User: The target is a transcriptional regulatory protein from Ahrensiaceae.

Target sequence: MSKVAERKARLHEQLIEAAETRIEAHSVGRLHARDLAADVGCSIGTIYNLFDDLDALILHVSFRTLKRIDTVMAESIADTGETEPLAHMVTLGRTYCDFAVTNRNLWGALFEHALPADYPLPGWVLEGQLSLFRHIEKPLTHYMKGSDPMLVGRTARSLFSMVHGMVSLSLERRVSGVNLDMLNEQTEFMIRTFVKGLEAS

Starting nanobody: DVQLVESGGGLVQPGGSLRLSCAASESVSDWFYPAWYRQGPGEQRELVAVILYDGIILYADSVKGRFTISRDNAKNMVYLLMSNLRPEDTAVYYCNRDFEDPWGQGTQVTVSS

This is the structural model for those sequences.
């Protein structure tokens, strides 16, 4: 690798790290190229030589956030030694809620930052998004034995959507949202009730 | 203990076509996310194409309109039809069922003039 290529790769990573730090502290809505340039010690023009636009940079940060969620979910199950499928699903739900509350600004950049409708998505983004659903699909398969994988996948997405909606409304403090201090308890209640419904089917 | 065997790679000129095949020791009809990945020199493995739970197919933008993933349950095979190949498609190609171990050895695709 040439010295020029090494410098570009280093700047690319430094810009992603600087953007992540800024988003974590101040939210994605306050991210400005001039501040990033100052943080890293480069020009605004250098940023746009490395990234097509600010959304491309934000997408890289969002991918790192996806990887953090994946890691925290995997660790939460490993740390508890959780083998019972319902308790496993409850642990995943509580872990997601805790992540969103603790990392509100990074979570918001991932799930609430609007991209243009036709914004190109790299394969590594697609993989990251789909990999999170495997965490839900695995324990869910226990309760849906013999079911078409397509029904399991749809059910996993429905369950995620319900939990995500509760988290999102609670974080925005909407009248329709559950109070933040009850979020974990209501998430657990909803998951247990949902699974009870699957068993009755 | 699932075994995956990719085949169909080779050396091809730009604009050419190849069909990759994926054989598995288990039924591919049970796969959640029949998928193809690729890994270029010094790069991380990247998702190229996937069949979703409801039959919708997603492609990475870099291959949209040129690549087609399919699953043939009767032959127990997953395929990747690649057309209008470009030098940047040079990579080792892997199939997978759900983004996790096990991985096969892959099949090399090299596009050069």
């Amino acid at each position: 690798m040439s010295k020029v290529a090494e410098r570009k790769a280093r700047l690319h990573e430094q810009l992603i790290e600087a953007a992540e730090t800024r988003i974590e502290a101040h939210s994605v809505g306050r991210l400005h190229a001039r501040d990033l340039a100052a943080d890293v010690g480069c020009s605004i023009g250098t940023i746009y030589n490395l990234f097509d636009d600010l959304d491309a940079l934000i997408l890289h940060v969002s991918f790192r956030t996806l990887k953090r969620i994946d890691t925290v979910m995997a660790e939460s199950i490993a740390d508890t030694g959780e083998t019972e499928p319902l308790a496993h699903m409850v642990t995943l739900g509580r872990t997601y809620c805790d992540f969103a509350v603790t990392n509100r600004n990074l979570w918001g950049a991932l799930f609430e930052h609007a991209l243009p409708a036709d914004y190109p998505l790299p394969g590594w983004v697609l993989e990251g998004q789909l990999s999170l659903f495997r965490h839900i699909e695995k324990p869910l398969t226990h309760y849906m034995k013999g079911s078409d994988p397509m029904l399991v996948g749809r059910t996993a997405r429905s369950l995620f959507s319900m939990v995500h909606g509760m988290v999102s409304l609670s974080l925005e403090r909407r009248v329709s949202g559950v109070n933040l201090d009850m979020l974990n308890e209501q998430t657990e209640f909803m998951i247990r009730t949902f699974v009870k419904g699957l068993e009755a089917s | 203990d699932v075994q995956l065997v990719e085949s169909g790679g080779g050396l091809v000129q730009p604009g050419g076509s190849l069909r990759l095949s994926c054989a598995a020791s288990e039924s591919v009809s049970d796969w959640f996310y029949p998928a193809w990945y690729r890994q270029g020199p010094g790069e991380q493995r990247e998702l190229v194409a996937v069949i979703l739970y409801d039959g919708i197919i997603l492609y990475a933008d870099s291959v949209k309109g040129r690549f087609t993933i399919s699953r043939d349950n009767a032959k127990n095979m997953v395929y990747l039809l690649m057309s209008n190949l470009r030098p940047e498609d040079t990579a080792v190609y892997y199939c997978n069922r759900d983004f996790e171990d096990p991985w096969g050895q892959g099949t090399q695709v090299t596009v050069s003039s």

Reply: All structures and binding effects here are predictions, not measurements, and may be mistaken.

User: Numbering each chain sequentially, the binder's F32 in CDR1 rests against target E137, P149 and V152. Is F32L a good or bad idea for binding?

Reply: Bad idea; predicted binding drops. No reliable pose emerges, but leucine may fill this patch less fully than the ring.

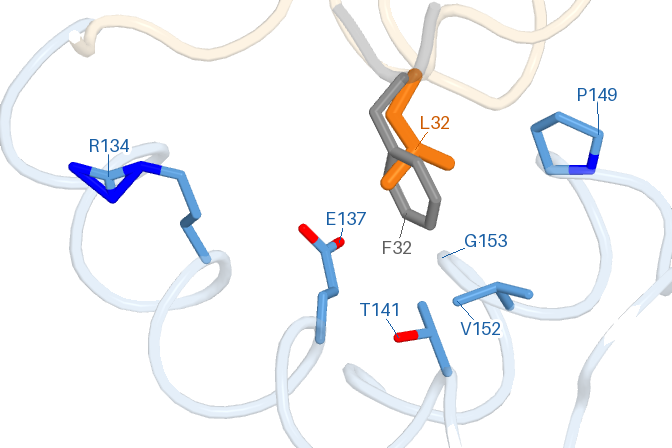
F32L near target E137, P149 and V152, with the old side chain gray, the new one orange and target residues blue. Throughout, dashed lines are the polar contacts of just the one model drawn; the text follows the consensus of the predictions, so the two can differ.

User: Binder Y53 in CDR2 lies against target M150, G153, R154 and R157. Up, down or flat: how does Y53I affect binding?

Reply: Sharply down, in the prediction. The binding mode becomes uncertain; a short, branched side chain probably cannot cover this stretch of helix.

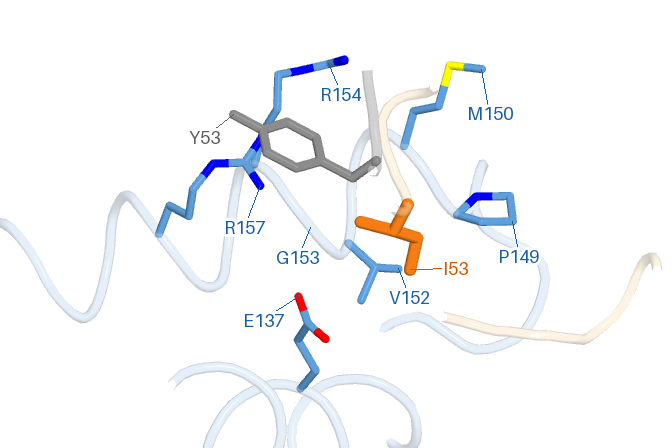
Y53I with target M150, G153, R154 and R157.

User: True or false: Y53L, at that same helix contact, would boost affinity.

Reply: False; predicted affinity falls steeply, again without a dependable pose. Hydrophobicity alone seems a poor replacement for a broad aromatic face.

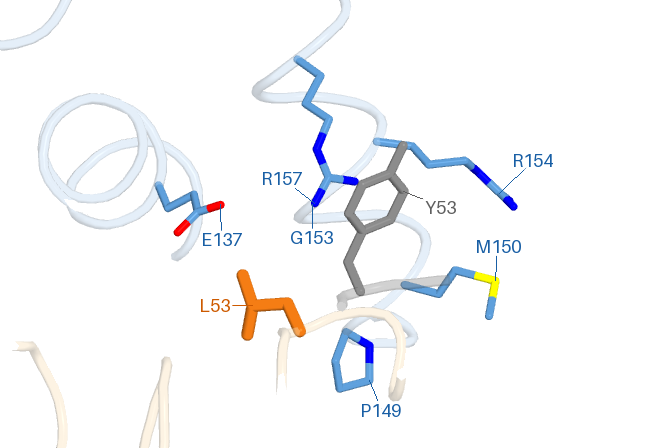
Y53L beside target M150, G153, R154 and R157.

User: Binder I57 in CDR2 has no consistent target contact. Does I57L bind more tightly than the incumbent, still the starting design?

Reply: Yes, more tightly as modelled, so it becomes the incumbent. L57 also lacks a consistent contact, and binder D61 loses a hydrogen bond to the backbone of target L121. The contacts don't explain the gain.

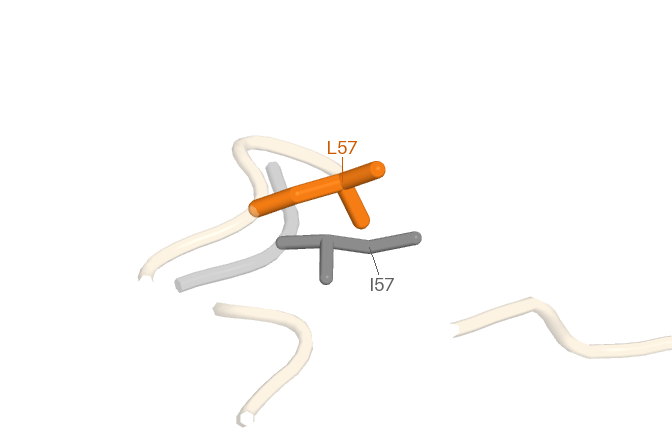
I57L, with no target residue close enough to draw.

User: Binder Y59 in CDR2 just grazes target L126. Is Y59D a good or bad idea?

Reply: Good idea; predicted affinity rises greatly, and the substitution is kept. D59 still only grazes that leucine, but binder D61 gains packing against target L121 and P122. Removing the bulky ring may let the framework settle against this target loop.

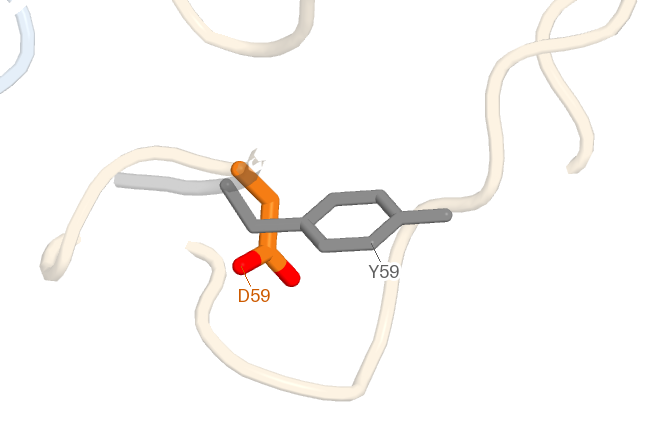
Y59D, with no target residue within drawing range.

User: Binder Y33 in CDR1 contacts target R134 and E137 and hydrogen-bonds to E137 and R157. Up, down or flat for Y33F?

Reply: Far down, by prediction, with no trustworthy pose. Phenylalanine lacks only the hydroxyl, which suggests those hydrogen bonds matter.

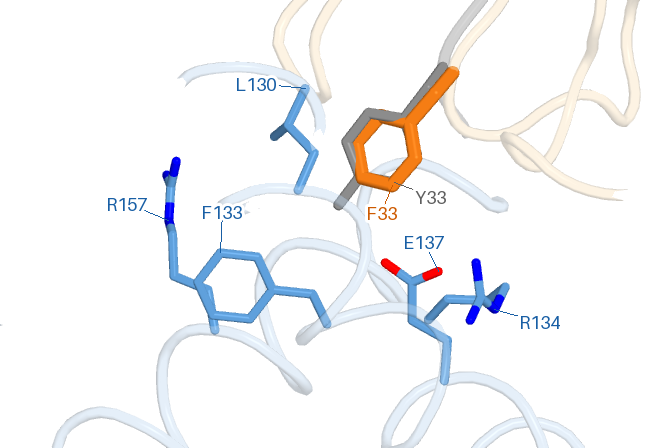
Y33F among target R134, E137 and R157.

User: True or false: Y33S, replacing that same hydrogen-bonding tyrosine, would raise affinity.

Reply: False; computed affinity drops heavily, and the binder's placement is unclear. Serine has a hydroxyl, but probably lacks the reach and packing that the ring supplies.

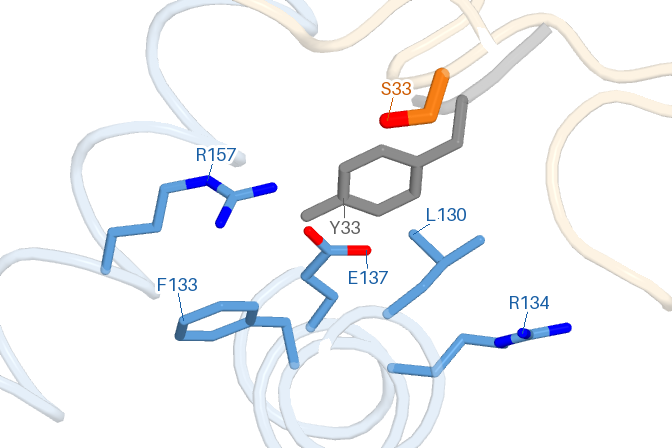
Y33S among target R134, E137 and R157.

User: Binder F32 now touches target R134 as well as E137, P149 and V152. In this background, does F32L bind more tightly than the incumbent?

Reply: No, it is predicted to bind much less tightly. Leucine keeps target E137 and P149 but loses R134 and V152, apparently too small to bridge the patch.

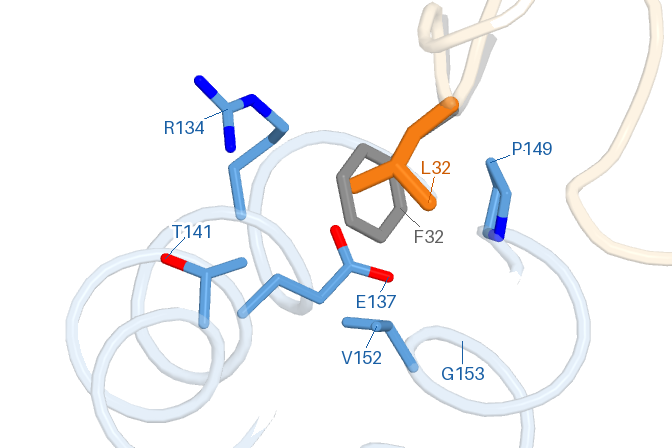
F32L with target R134, E137, P149 and V152.

User: Binder L52 in CDR2 sits against target L130. L52S: good idea or bad?

Reply: Good idea; modelled affinity rises, and L52S joins the incumbent. Serine only brushes target L130, while binder L58 gains contact with target L126. A smaller side chain may allow CDR2 to seat better.

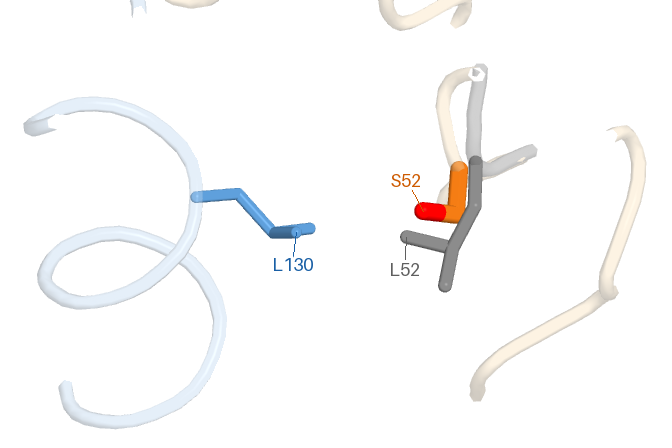
L52S next to target L130.

User: Binder F99 in CDR3 presses on target E127, L130 and S131. Up, down or flat for F99D?

Reply: Steeply down, as computed, and no convincing pose forms. Aspartate likely sacrifices hydrophobic packing, and its charge may also repel target E127.

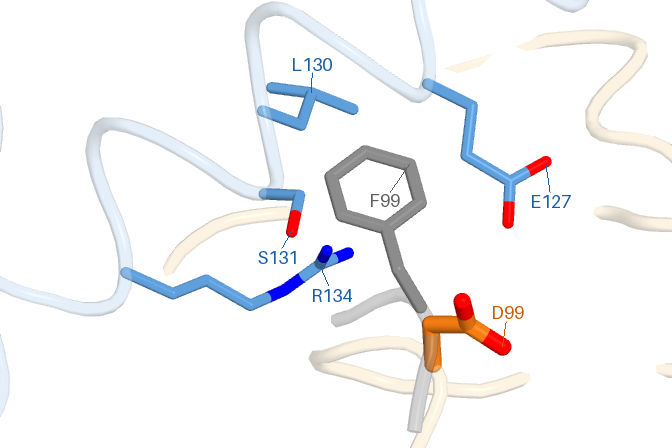
F99D with target E127, L130 and S131.

User: Binder W31 in CDR1 makes only glancing contact with target P149. True or false: W31Y would boost affinity.

Reply: False; predicted affinity goes down. The glancing contact remains, but binder L58 loses target L126. Tryptophan may support the shape of CDR1, though the local contacts give no clear reason.

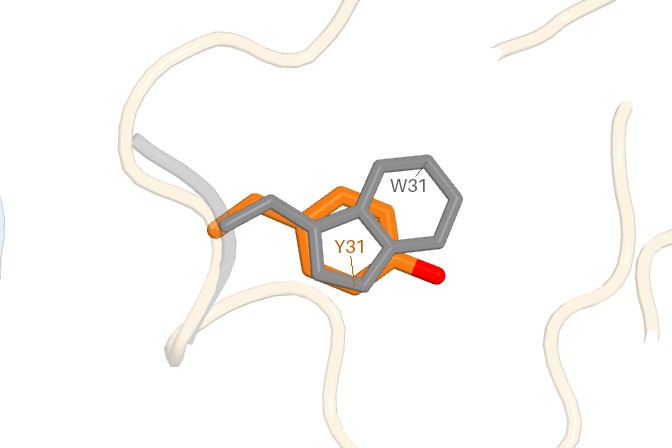
W31Y, with no target residue near enough to show.

User: Binder E100 in CDR3 forms salt bridges with target R134 and K138. Does E100D bind more tightly than the incumbent?

Reply: No, about as tightly in the prediction, so the incumbent stays. The shorter acid keeps only the bridge to target K138, suggesting the other is dispensable.

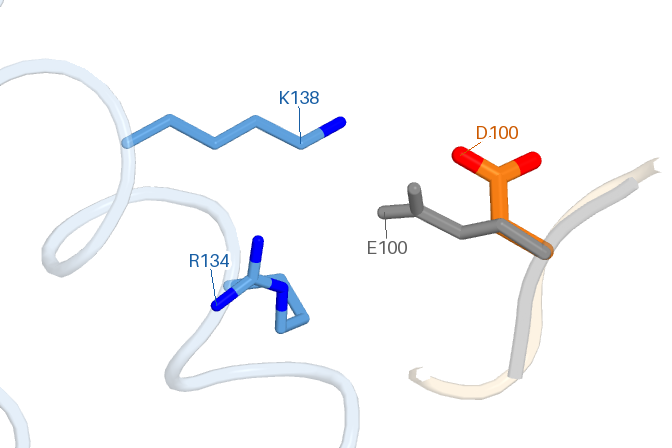
E100D with target R134 and K138.

User: Binder D59 lightly brushes target L121 and L126. Is D59S a good or bad idea?

Reply: Neither, really. Predicted binding holds steady, and D59 stays. Serine brushes the same residues. Binder D54 gains a salt bridge with target R154, while binder L58 and D61 lose target L126 and P122, respectively. This step suggests that the earlier gain came from removing tyrosine more than from adding charge.

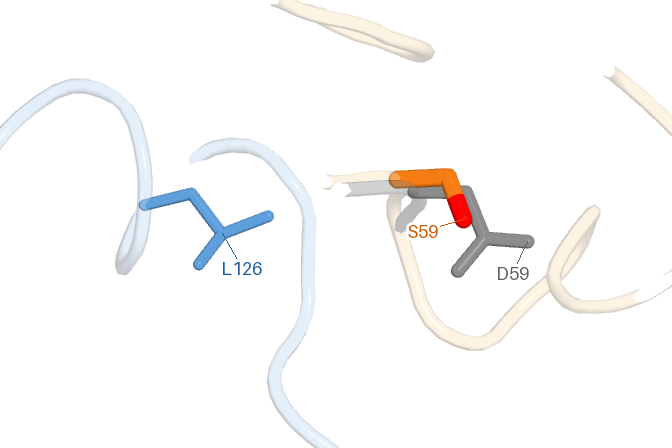
D59S near target L126.

User: Binder Y33 now rests on target L130, R134 and E137, still hydrogen-bonding to E137 and R157. Up, down or flat for Y33F here?

Reply: Far down, as modelled. The ring retains its packing partners, but the hydrogen bonds vanish, pointing to the hydroxyl as the missing piece.

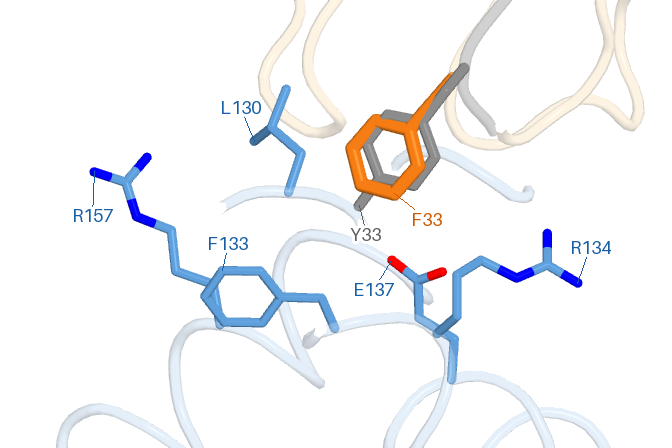
Y33F with target L130, R134, E137 and R157.

User: Binder Y53 still covers target M150, G153, R154 and R157. True or false: Y53W would boost affinity.

Reply: False; expected affinity stays about level, and tyrosine is retained. Tryptophan loses target M150 but keeps the rest. Either flat ring can plausibly lie over target G153, where no side chain shields the helix.

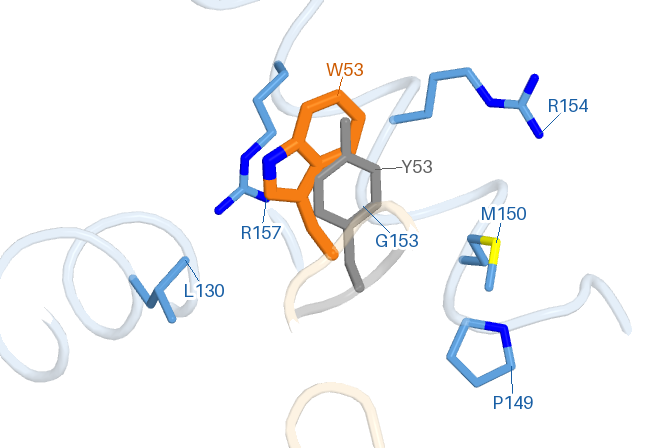
Y53W beside target M150, G153, R154 and R157.

User: Back to binder F99, against target E127, L130 and S131: does F99Q bind more tightly than the incumbent?

Reply: No, far less tightly by prediction, with no reliable pose. Neutral glutamine suffers as aspartate does, so losing the hydrophobic ring is the likely shared cause.

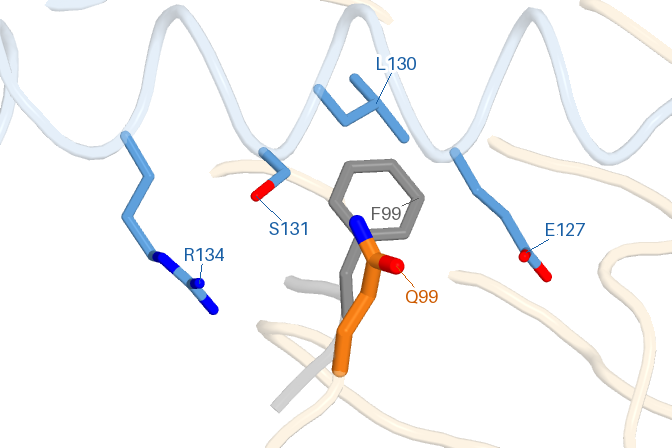
F99Q with target E127, L130 and S131.

User: Binder W31 still only skims target P149. W31S: good idea or bad?

Reply: Bad idea; predicted binding drops sharply, although serine skims that proline too. The contacts don't explain it, but serine costing more than tyrosine fits a structural role for the large ring.

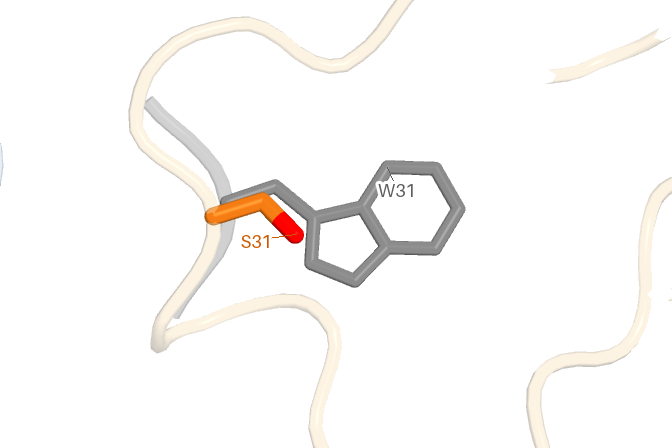
W31S, with no target residue close enough to appear.

User: Binder D54 in CDR2 scarcely reaches target M150. Up, down or flat for D54E?

Reply: Far down, in the prediction. Glutamate meets target M150 and R154, forming a salt bridge with the latter, and binder Y53, L57 and L58 gain target P149, L130 and G123, respectively. However, binder L47, V50 and Y53 lose target L126, L130 and G153, respectively. The longer side chain may shift the binder away from more valuable packing.

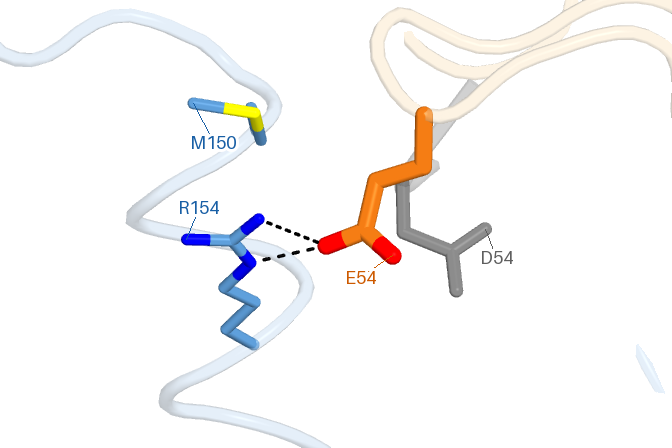
D54E with target M150 and R154.

User: Which design comes out best overall?

Reply: The one carrying L52S/I57L/Y59D, which has a confidently modelled interface and is predicted to bind far better than the start.

Final sequence: DVQLVESGGGLVQPGGSLRLSCAASESVSDWFYPAWYRQGPGEQRELVAVISYDGILLDADSVKGRFTISRDNAKNMVYLLMSNLRPEDTAVYYCNRDFEDPWGQGTQVTVSS

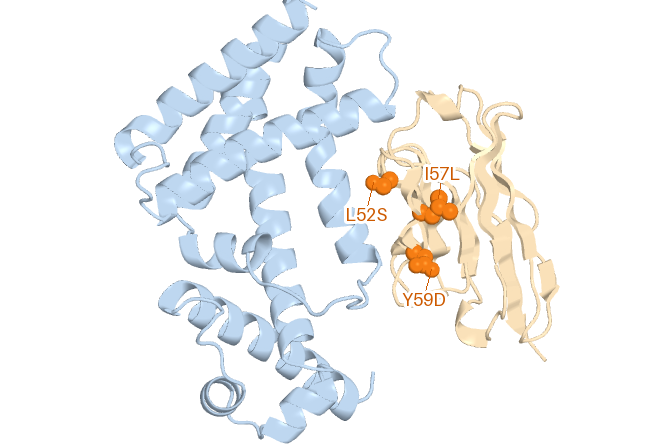
The whole final complex, with the target pale blue, the binder pale orange and the L52S/I57L/Y59D side chains as orange spheres.

User: What does this target want from a binder?

Reply: The predictions favor aromatic side chains against its helices: phenylalanine at binder positions 32 and 99, tyrosine or tryptophan at 53, and specifically tyrosine at 33, whose hydroxyl reaches target E137 and R157.

Around them, binder D98 and E100 pair with target R134 and K138, and either acid serves at 100. The binder's framework contributes too, though it is untested by substitution: Y37 hydrogen-bonds to target E127, L47 lies against target G123, L126 and E127, and D61 meets the target loop from P120 to P122.

The predicted gains come from CDR2 positions with little direct contact, favoring serine at 52, leucine at 57 and a small polar residue at 59. The predictions also favor keeping binder W31 and D54, although both hardly reach the target. Avoid shrinking W31, trading the interface rings for aliphatic or small polar side chains, or lengthening D54 for the sake of an extra salt bridge.